Student: A helix of the target, a bacterial SCP orthologue domain-containing protein from Actinomycetes, puts a tryptophan in the site facing our nanobody.

The target sequence is: MSAGIGAPSSVLMPQRGTAAYDRSMPPRRRTDPADGRAALARWQDGADDRATRATAVRFTLEELADVAPGRSVEVRVPPDGAVQAVEGPRHTRGTPPNVVETDPQTWLALAAGELTWDEARAGGRLRASGDRADISHLLPLQAARRR

The starting nanobody is: QVQLQESGGGLVQAGGSLRLSCAASERLPSNFVTGWFRQGPGKEREFAAAITRSLGDTYYADSVKGRFTISRDNDKNTVYLQMNSLKPDDTAVYYCAAAESRSYSSVPPESEYAYWGQGTQVTVSS

This is the structural model for those sequences.
């Protein structure tokens, strides 16, 4: 039944006069947090079905955007989702955009702390392009800590 | 209580092949590694190969690189060791073992493996 909800973009909050700085509100969540936490827990317990993976990916991307709201970095995890995150200067013309791209299993491993940023880059599992694309300081996510 | 059960051992001539299986009684968590250790006659037990559950990354001892291939089937909770170009020095009891991984860049040391199978004998003749 919830599939009828459109994909509304987030509403930008007014800036407080910081001209070069974008503090955009995070995108509206599409994942019920209880469902997201449950999917992430199942994935950590070894489930690897596509629905669990996709829900866990969307949830953790939404958690990243909540922890570090902004539009300076795009984090892409095809096919399961993407968000913009991280406070900082907006992309300007003449500079490369800040993009992190990886696959769902690698993203979940990074979020959960099973894999470090440096390990993922060295192994060719993660591509980070742009001067400010390194988000390693935000990983692992608190929401993905094992109990 | 995860139980590990090896199968596929036996007698084979040098140059031959065998495939070992290790079945886990239940799913292992995403951050686990499963691997094979072996103990030849009169030798210390040594690491042979391992694979991570989530990402499927593989690790091999130098003595088996290029000849052994580890793989996994998470749907069956099973890890396989394909052993090709077998040599008499490969004669050993092969143990399946599983541990929580602490690092992507290396396998856990033997003392950190929490689950062990009972072993399966591989004998390579002549």
């Amino acid at each position: 039944m919830s599939a009828g909800i459109g994909a509304p973009s987030s509403v930008l909050m007014p800036q407080r006069g910081t001209a070069a700085y974008d503090r955009s509100m995070p995108p509206r969540r599409r994942t019920d947090p209880a469902d997201g936490r449950a999917a992430l827990a199942r994935w950590q317990d070894g489930a690897d079905d596509r629905a669990t993976r996709a829900t866990a990916v969307r949830f953790t991307l939404e958690e990243l955007a909540d922890v570090a709201p902004g539009r300076s970095v795009e984090v892409r995890v095809p096919p399961d989702g993407a968000v913009q995150a991280v406070e900082g200067p907006r992309h300007t013309r003449g500079t490369p955009p800040n993009v992190v791209e990886t696959d769902p299993q690698t993203w979940l491993a990074l979020a959960a702390g099973e894999l470090t940023w440096d390990e993922a880059r060295a192994g060719g599992r993660l591509r980070a392009s742009g001067d400010r694309a390194d988000i390693s300081h935000l990983l692992p996510l608190q929401a993905a800590r094992r109990r | 209580q995860v139980q590990l059960q090896e199968s596929g051992g036996g007698l084979v001539q040098a140059g031959g092949s065998l495939r070992l299986s290790c079945a886990a009684s239940e799913r292992l968590p995403s951050n686990f590694v499963t691997g094979w250790f072996r103990q030849g006659p009169g030798k210390e037990r040594e690491f042979a190969a391992a694979i991570t559950r989530s990402l499927g990354d593989t690790y091999y001892a130098d003595s088996v690189k290029g000849r052994f291939t580890i793989s996994r089937d998470n749907d069956k909770n099973t890890v396989y060791l394909q052993m090709n170009s077998l040599k008499p020095d490969d004669t050993a009891v092969y143990y399946c073992a599983a541990a929580e991984s602490r690092s992507y860049s290396s396998v856990p040391p033997e003392s950190e493996y929490a689950y062990w199978g009972q072993g399966t004998q591989v004998t390579v003749s002549s």

Tutor: That tryptophan is Trp43, numbering each chain sequentially rather than by an antibody scheme. Every structure and outcome here is predicted, and none is measured. Each candidate is compared with the parent sequence, the best design so far.

Student: What happens with the binder's Asn31 to Pro, in CDR1?

Tutor: Computed binding drops sharply. Asn31 hydrogen-bonds to the target's Arg146 and, through its backbone, to Glu114. Proline lacks both the side-chain amide and a backbone NH, which may be why no reliable pose emerges.

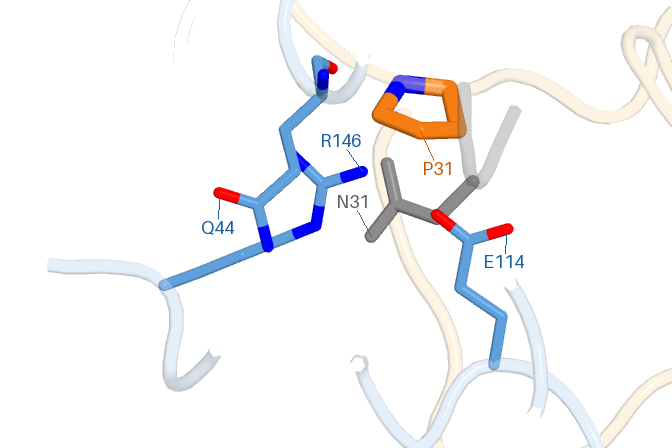
Asn31 to Pro, overlaid on the parent's pose near Gln44, Glu114 and Arg146, with the old side chain gray, the new one orange and target residues blue. Here and below, any dashes link polar atoms that lie close in one sampled model; a bond that most other predictions lack is treated as absent in the text.

Student: And Pro29 to Val in CDR1, with Tyr104 to Phe in CDR3?

Tutor: The pair is computed to be strongly unfavorable, leaving the placement uncertain. Pro29 only grazes the target but may shape its loop. Tyr104 rests against the target's Leu115 and bonds to Glu119 through its backbone. Phenylalanine could in principle do both, but the replacements cannot be judged separately.

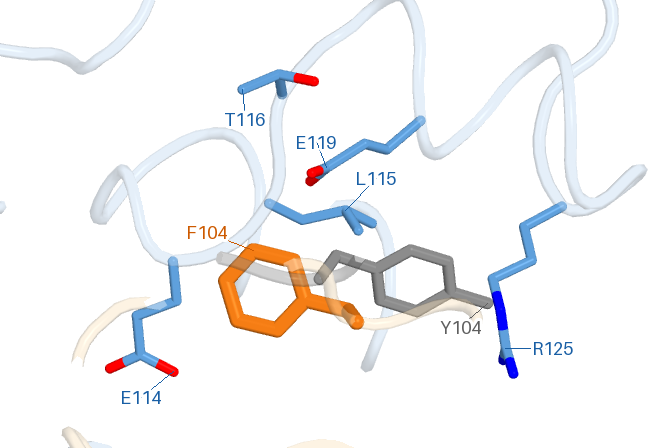
Tyr104 to Phe, with the target's Glu114, Leu115 and Glu119.

Student: What about Ser30 to Asn in CDR1, with Ser103 to Gly in CDR3?

Tutor: Computed binding goes down. Asn30 stays against the target's Trp43 and Gln44 and adds a hydrogen bond to the Trp43 backbone, but loses serine's bonds to Glu114 and Arg146. Gly103 gives up the bond to Glu119. Either missing hydroxyl could matter.

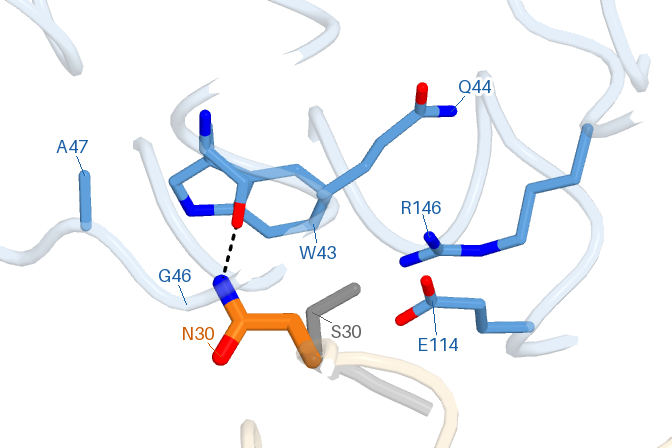
Ser30 to Asn, with the target's Trp43, Gln44, Glu114 and Arg146.

Student: How do Glu100 to Arg and Ser101 to Leu fare in CDR3?

Tutor: Together they are computed to be favorable, and this candidate becomes the parent sequence. Neither position touches the target consistently, before or after, so contacts do not explain it. A change in loop shape or overall charge is possible.

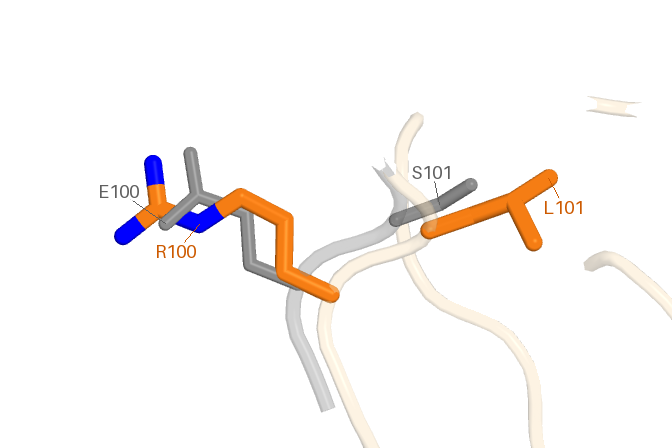
Glu100 to Arg and Ser101 to Leu, with no target residue close enough to draw.

Student: What does Ser103 to Arg do on its own?

Tutor: It sends computed binding far down. Arginine might seem a natural partner for the target's Glu119, yet it only brushes the residue that serine hydrogen-bonds to. The binder's Ser54 also loses its bond to the target's Gln105. Arginine is probably too long for this spacing.

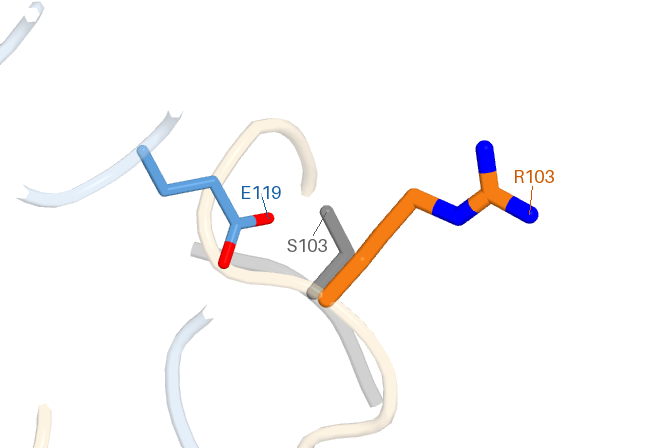
Ser103 to Arg, with the target's Glu119.

Student: And Asn31 to Phe?

Tutor: That is computed to be very unfavorable. Asn31 lies against the target's Glu114, while the phenylalanine candidate has no dependable pose. A bulky nonpolar ring likely suits this charged patch poorly.

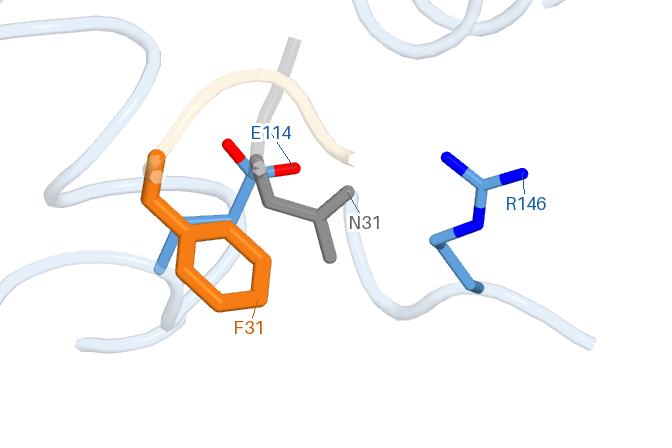
Asn31 to Phe, with the target's Glu114 and Arg146.

Student: In CDR2, what about Ser54 to Ala with Asp57 to Thr?

Tutor: Computed binding goes up, and both replacements join the parent sequence. Ser54's hydrogen bond to the target's Gln105 and Asp57's salt bridge to Arg125 give way to light contacts, Ala54 with Trp43 and Gln105, and Thr57 with Arg125. That does not explain the gain, though polar pairings can cost as much in shed water as they return.

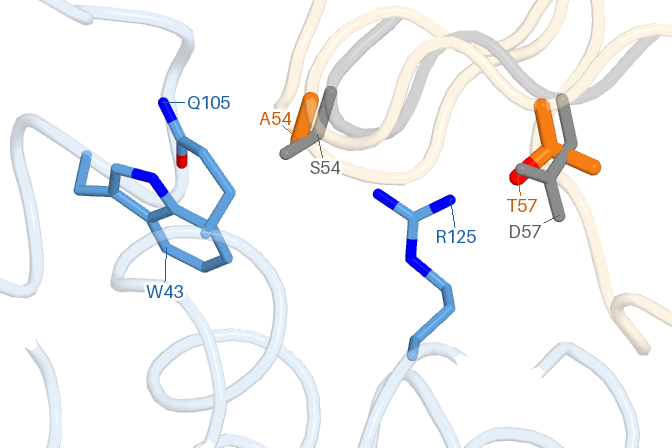
Ser54 to Ala and Asp57 to Thr, with the target's Trp43, Gln105 and Arg125.

Student: What comes of Leu101 to Lys with Ser111 to Asn, both in CDR3?

Tutor: A large fall in computed binding. Lys101 gains a hydrogen bond to the backbone of the target's Glu114, where leucine has no lasting contact, and position 111 makes none either way. The contacts leave the fall unexplained.

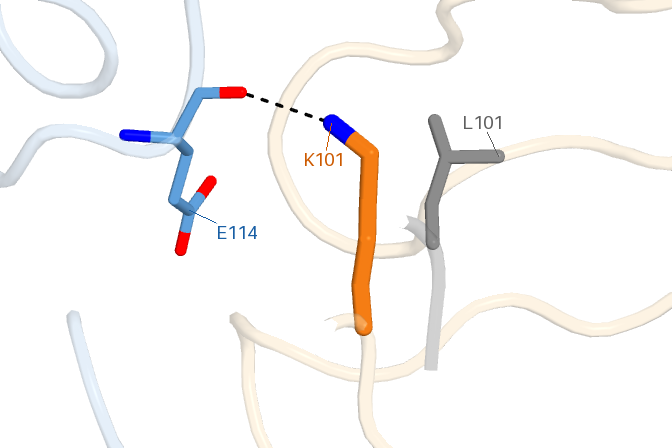
Leu101 to Lys, with the target's Glu114.

Student: And Arg53 to Lys, in CDR2?

Tutor: This replacement is computed to be favorable and enters the parent sequence. Like arginine, lysine lies against the target's Gly46 and hydrogen-bonds to its backbone. The binder's Ala54 now settles against Trp43 and bonds through its backbone to Gln105, although the binder's Arg27 loses a bond to the Asp45 backbone. The slimmer side chain may let CDR2 sit closer.

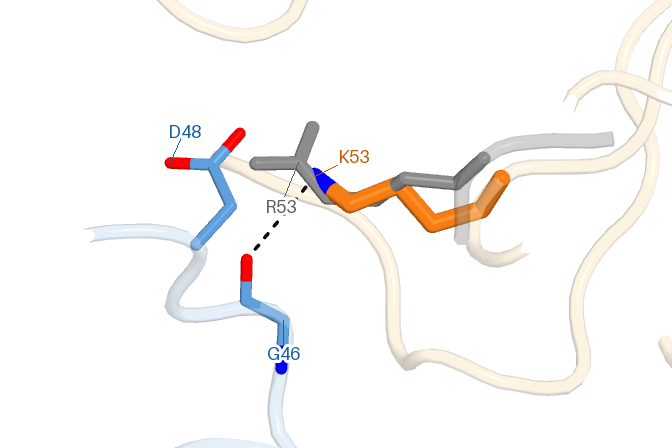
Arg53 to Lys, with the target's Gly46 and Asp48.

Student: How does Asn31 to Asp compare?

Tutor: Computed binding is essentially unchanged, so the parent sequence keeps Asn31. Aspartate preserves the contact with the target's Glu114 and adds a salt bridge to Arg146. However, it puts like charges together at Glu114, and the binder's Arg100 now sits near Arg146. These effects plausibly cancel.

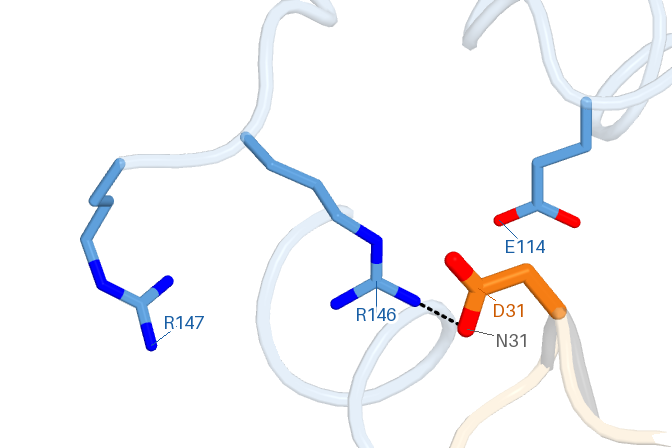
Asn31 to Asp, with the target's Glu114, Arg146 and Arg147.

Student: What about Pro29 to Tyr with Ala54 to Asp?

Tutor: The combination is computed to be highly unfavorable, and no trustworthy pose results. Tyrosine adds bulk where proline skims the target's Gln44 to Gly46, and aspartate brings charge where alanine meets the Trp43 ring. Either could be responsible.

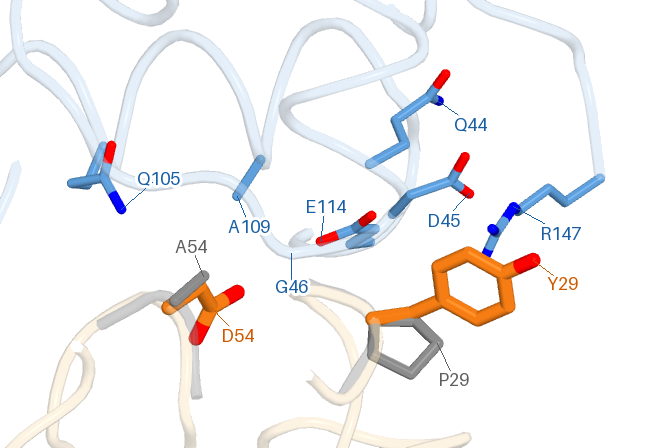
Pro29 to Tyr and Ala54 to Asp, overlaid on the parent's pose near the target's Gln44, Asp45, Gly46 and Gln105.

Student: And Arg27 to His in CDR1, with Ala54 to Gln?

Tutor: Computed binding declines steeply. His27 still touches the target's Gly46 but loses Ala47. Gln54 hydrogen-bonds to the backbone of Trp43 and Ala47, yet the bond to Gln105 disappears, as does the binder's Tyr104 packing against Glu119. The new bonds may come at the expense of the overall fit.

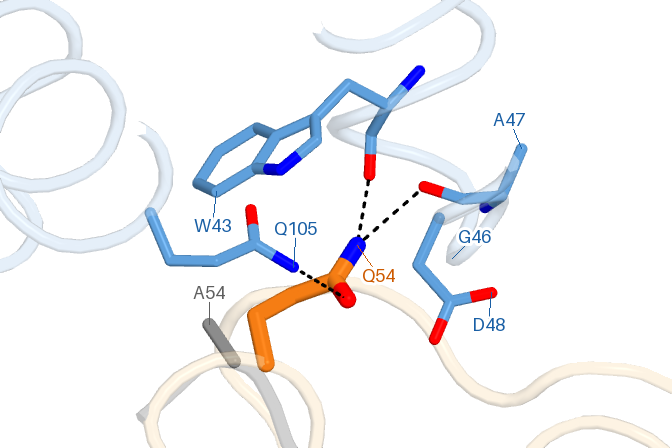
Ala54 to Gln, with the target's Trp43, Gly46, Ala47 and Gln105.

Student: What does Ser30 to Asp do?

Tutor: It is computed to be severely unfavorable. Ser30 nestles against the target's Trp43 and Gln44, bonding to the Gln44 backbone and to Glu114. With aspartate the nanobody takes a different pose, leaving this residue bonded to Gln105 and near the like-charged Asp48. Repulsion from Glu114 probably disfavors the original placement.

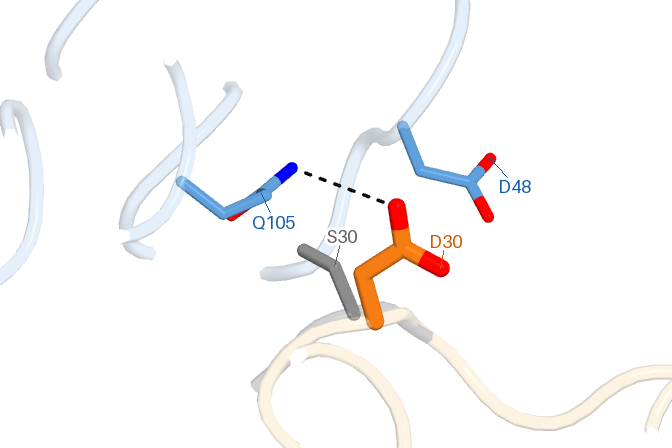
Ser30 to Asp near the target's Asp48 and Gln105, with the parent overlaid on the new pose.

Student: And Ser30 to Ala with Thr57 to Gly?

Tutor: Computed binding goes down by a wide margin. Ala30 keeps the packing and the backbone pairing with the target's Gln44 but cannot bond to Glu114, and Gly57 loses a faint contact with Arg125. The binder's Lys53 and Ala54 lose their hydrogen bonds, and Tyr104 its packing against Glu119. The missing hydroxyl or a more flexible CDR2 could be the cause.

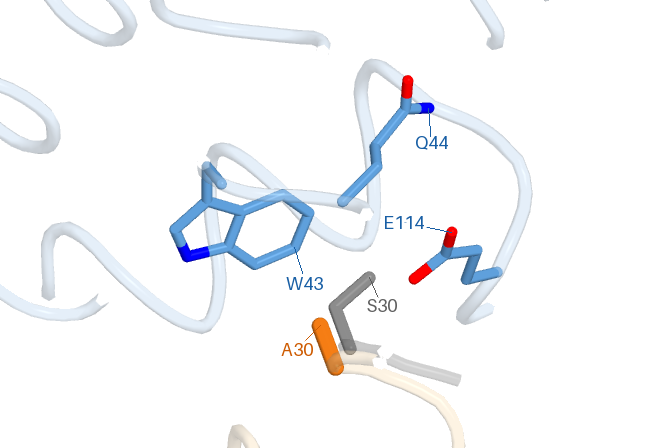
Ser30 to Ala, with the target's Trp43, Gln44 and Glu114.

Student: How about Ala54 to Ile with Ser103 to Tyr?

Tutor: That candidate is computed to be markedly unfavorable. Ile54 presses against the target's Trp43 and Gln105 without alanine's backbone bond, Tyr103 scarcely meets Glu119, and the binder's Arg27 slips off Gly46. Extra bulk at either position may disturb the fit.

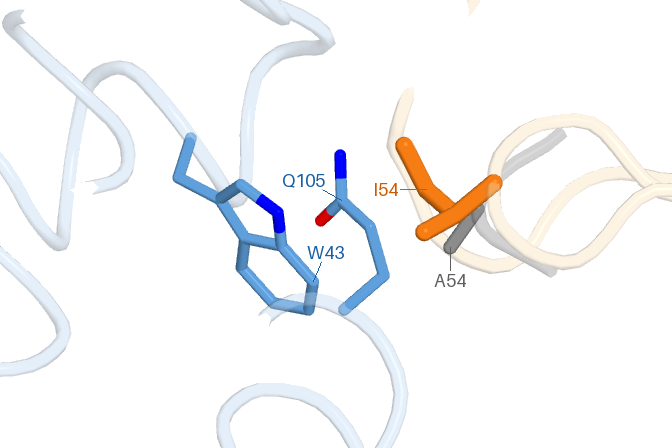
Ala54 to Ile, with the target's Trp43 and Gln105.

Student: And Leu55 to Asp, in CDR2?

Tutor: Computed binding plunges, with no convincing pose. Leu55 fits among the target's Gln105, Leu115 and Arg125, bonding to Arg125 through its backbone. Aspartate could pair with that arginine, but the spot seems to need nonpolar packing.

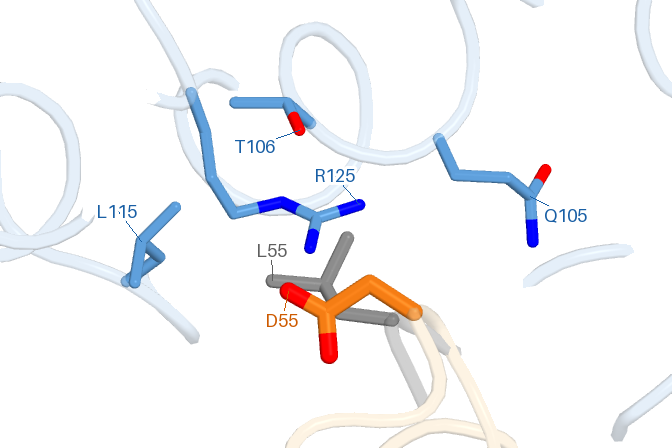
Leu55 to Asp, overlaid on the parent's pose near the target's Gln105, Leu115 and Arg125.

Student: Which design is best overall?

Tutor: The one carrying Arg53 to Lys, Ser54 to Ala, Asp57 to Thr, Glu100 to Arg and Ser101 to Leu. Its computed binding is far above the start's, with a confidently predicted interface.

Its sequence is: QVQLQESGGGLVQAGGSLRLSCAASERLPSNFVTGWFRQGPGKEREFAAAITKALGTTYYADSVKGRFTISRDNDKNTVYLQMNSLKPDDTAVYYCAAARLRSYSSVPPESEYAYWGQGTQVTVSS

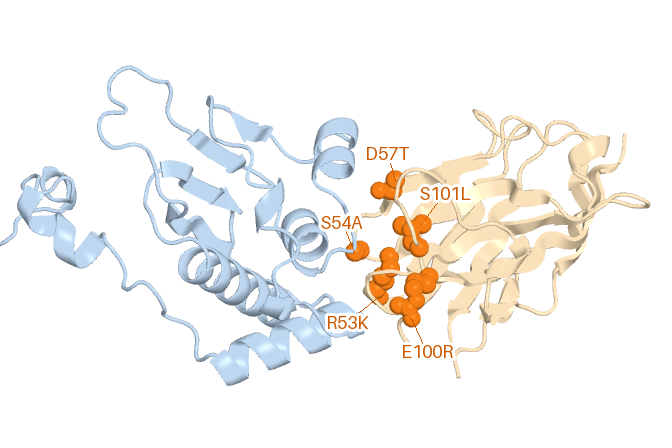
The whole final complex, with the target pale blue, the binder pale orange and side chains differing from the start as orange spheres.

Student: So what does this target want from a binder?

Tutor: The predictions favor small hydroxyl side chains facing its glutamates: the binder's Ser30 at Glu114, beside Trp43 and Gln44, and Ser103 at Glu119. Position 31 suits asparagine or aspartate, rather than proline or phenylalanine. In CDR2, they favor Lys53 at the target's Gly46 and nonpolar Leu55 against Leu115, which the binder's Tyr104 also covers. Small Ala54 against Trp43 looks preferable, and Pro29 and Arg27 worth keeping, though these were only changed in pairs. Avoid negative charge at 30 and 55 and long side chains at 103, and do not assume that an added hydrogen bond or salt bridge improves predicted binding.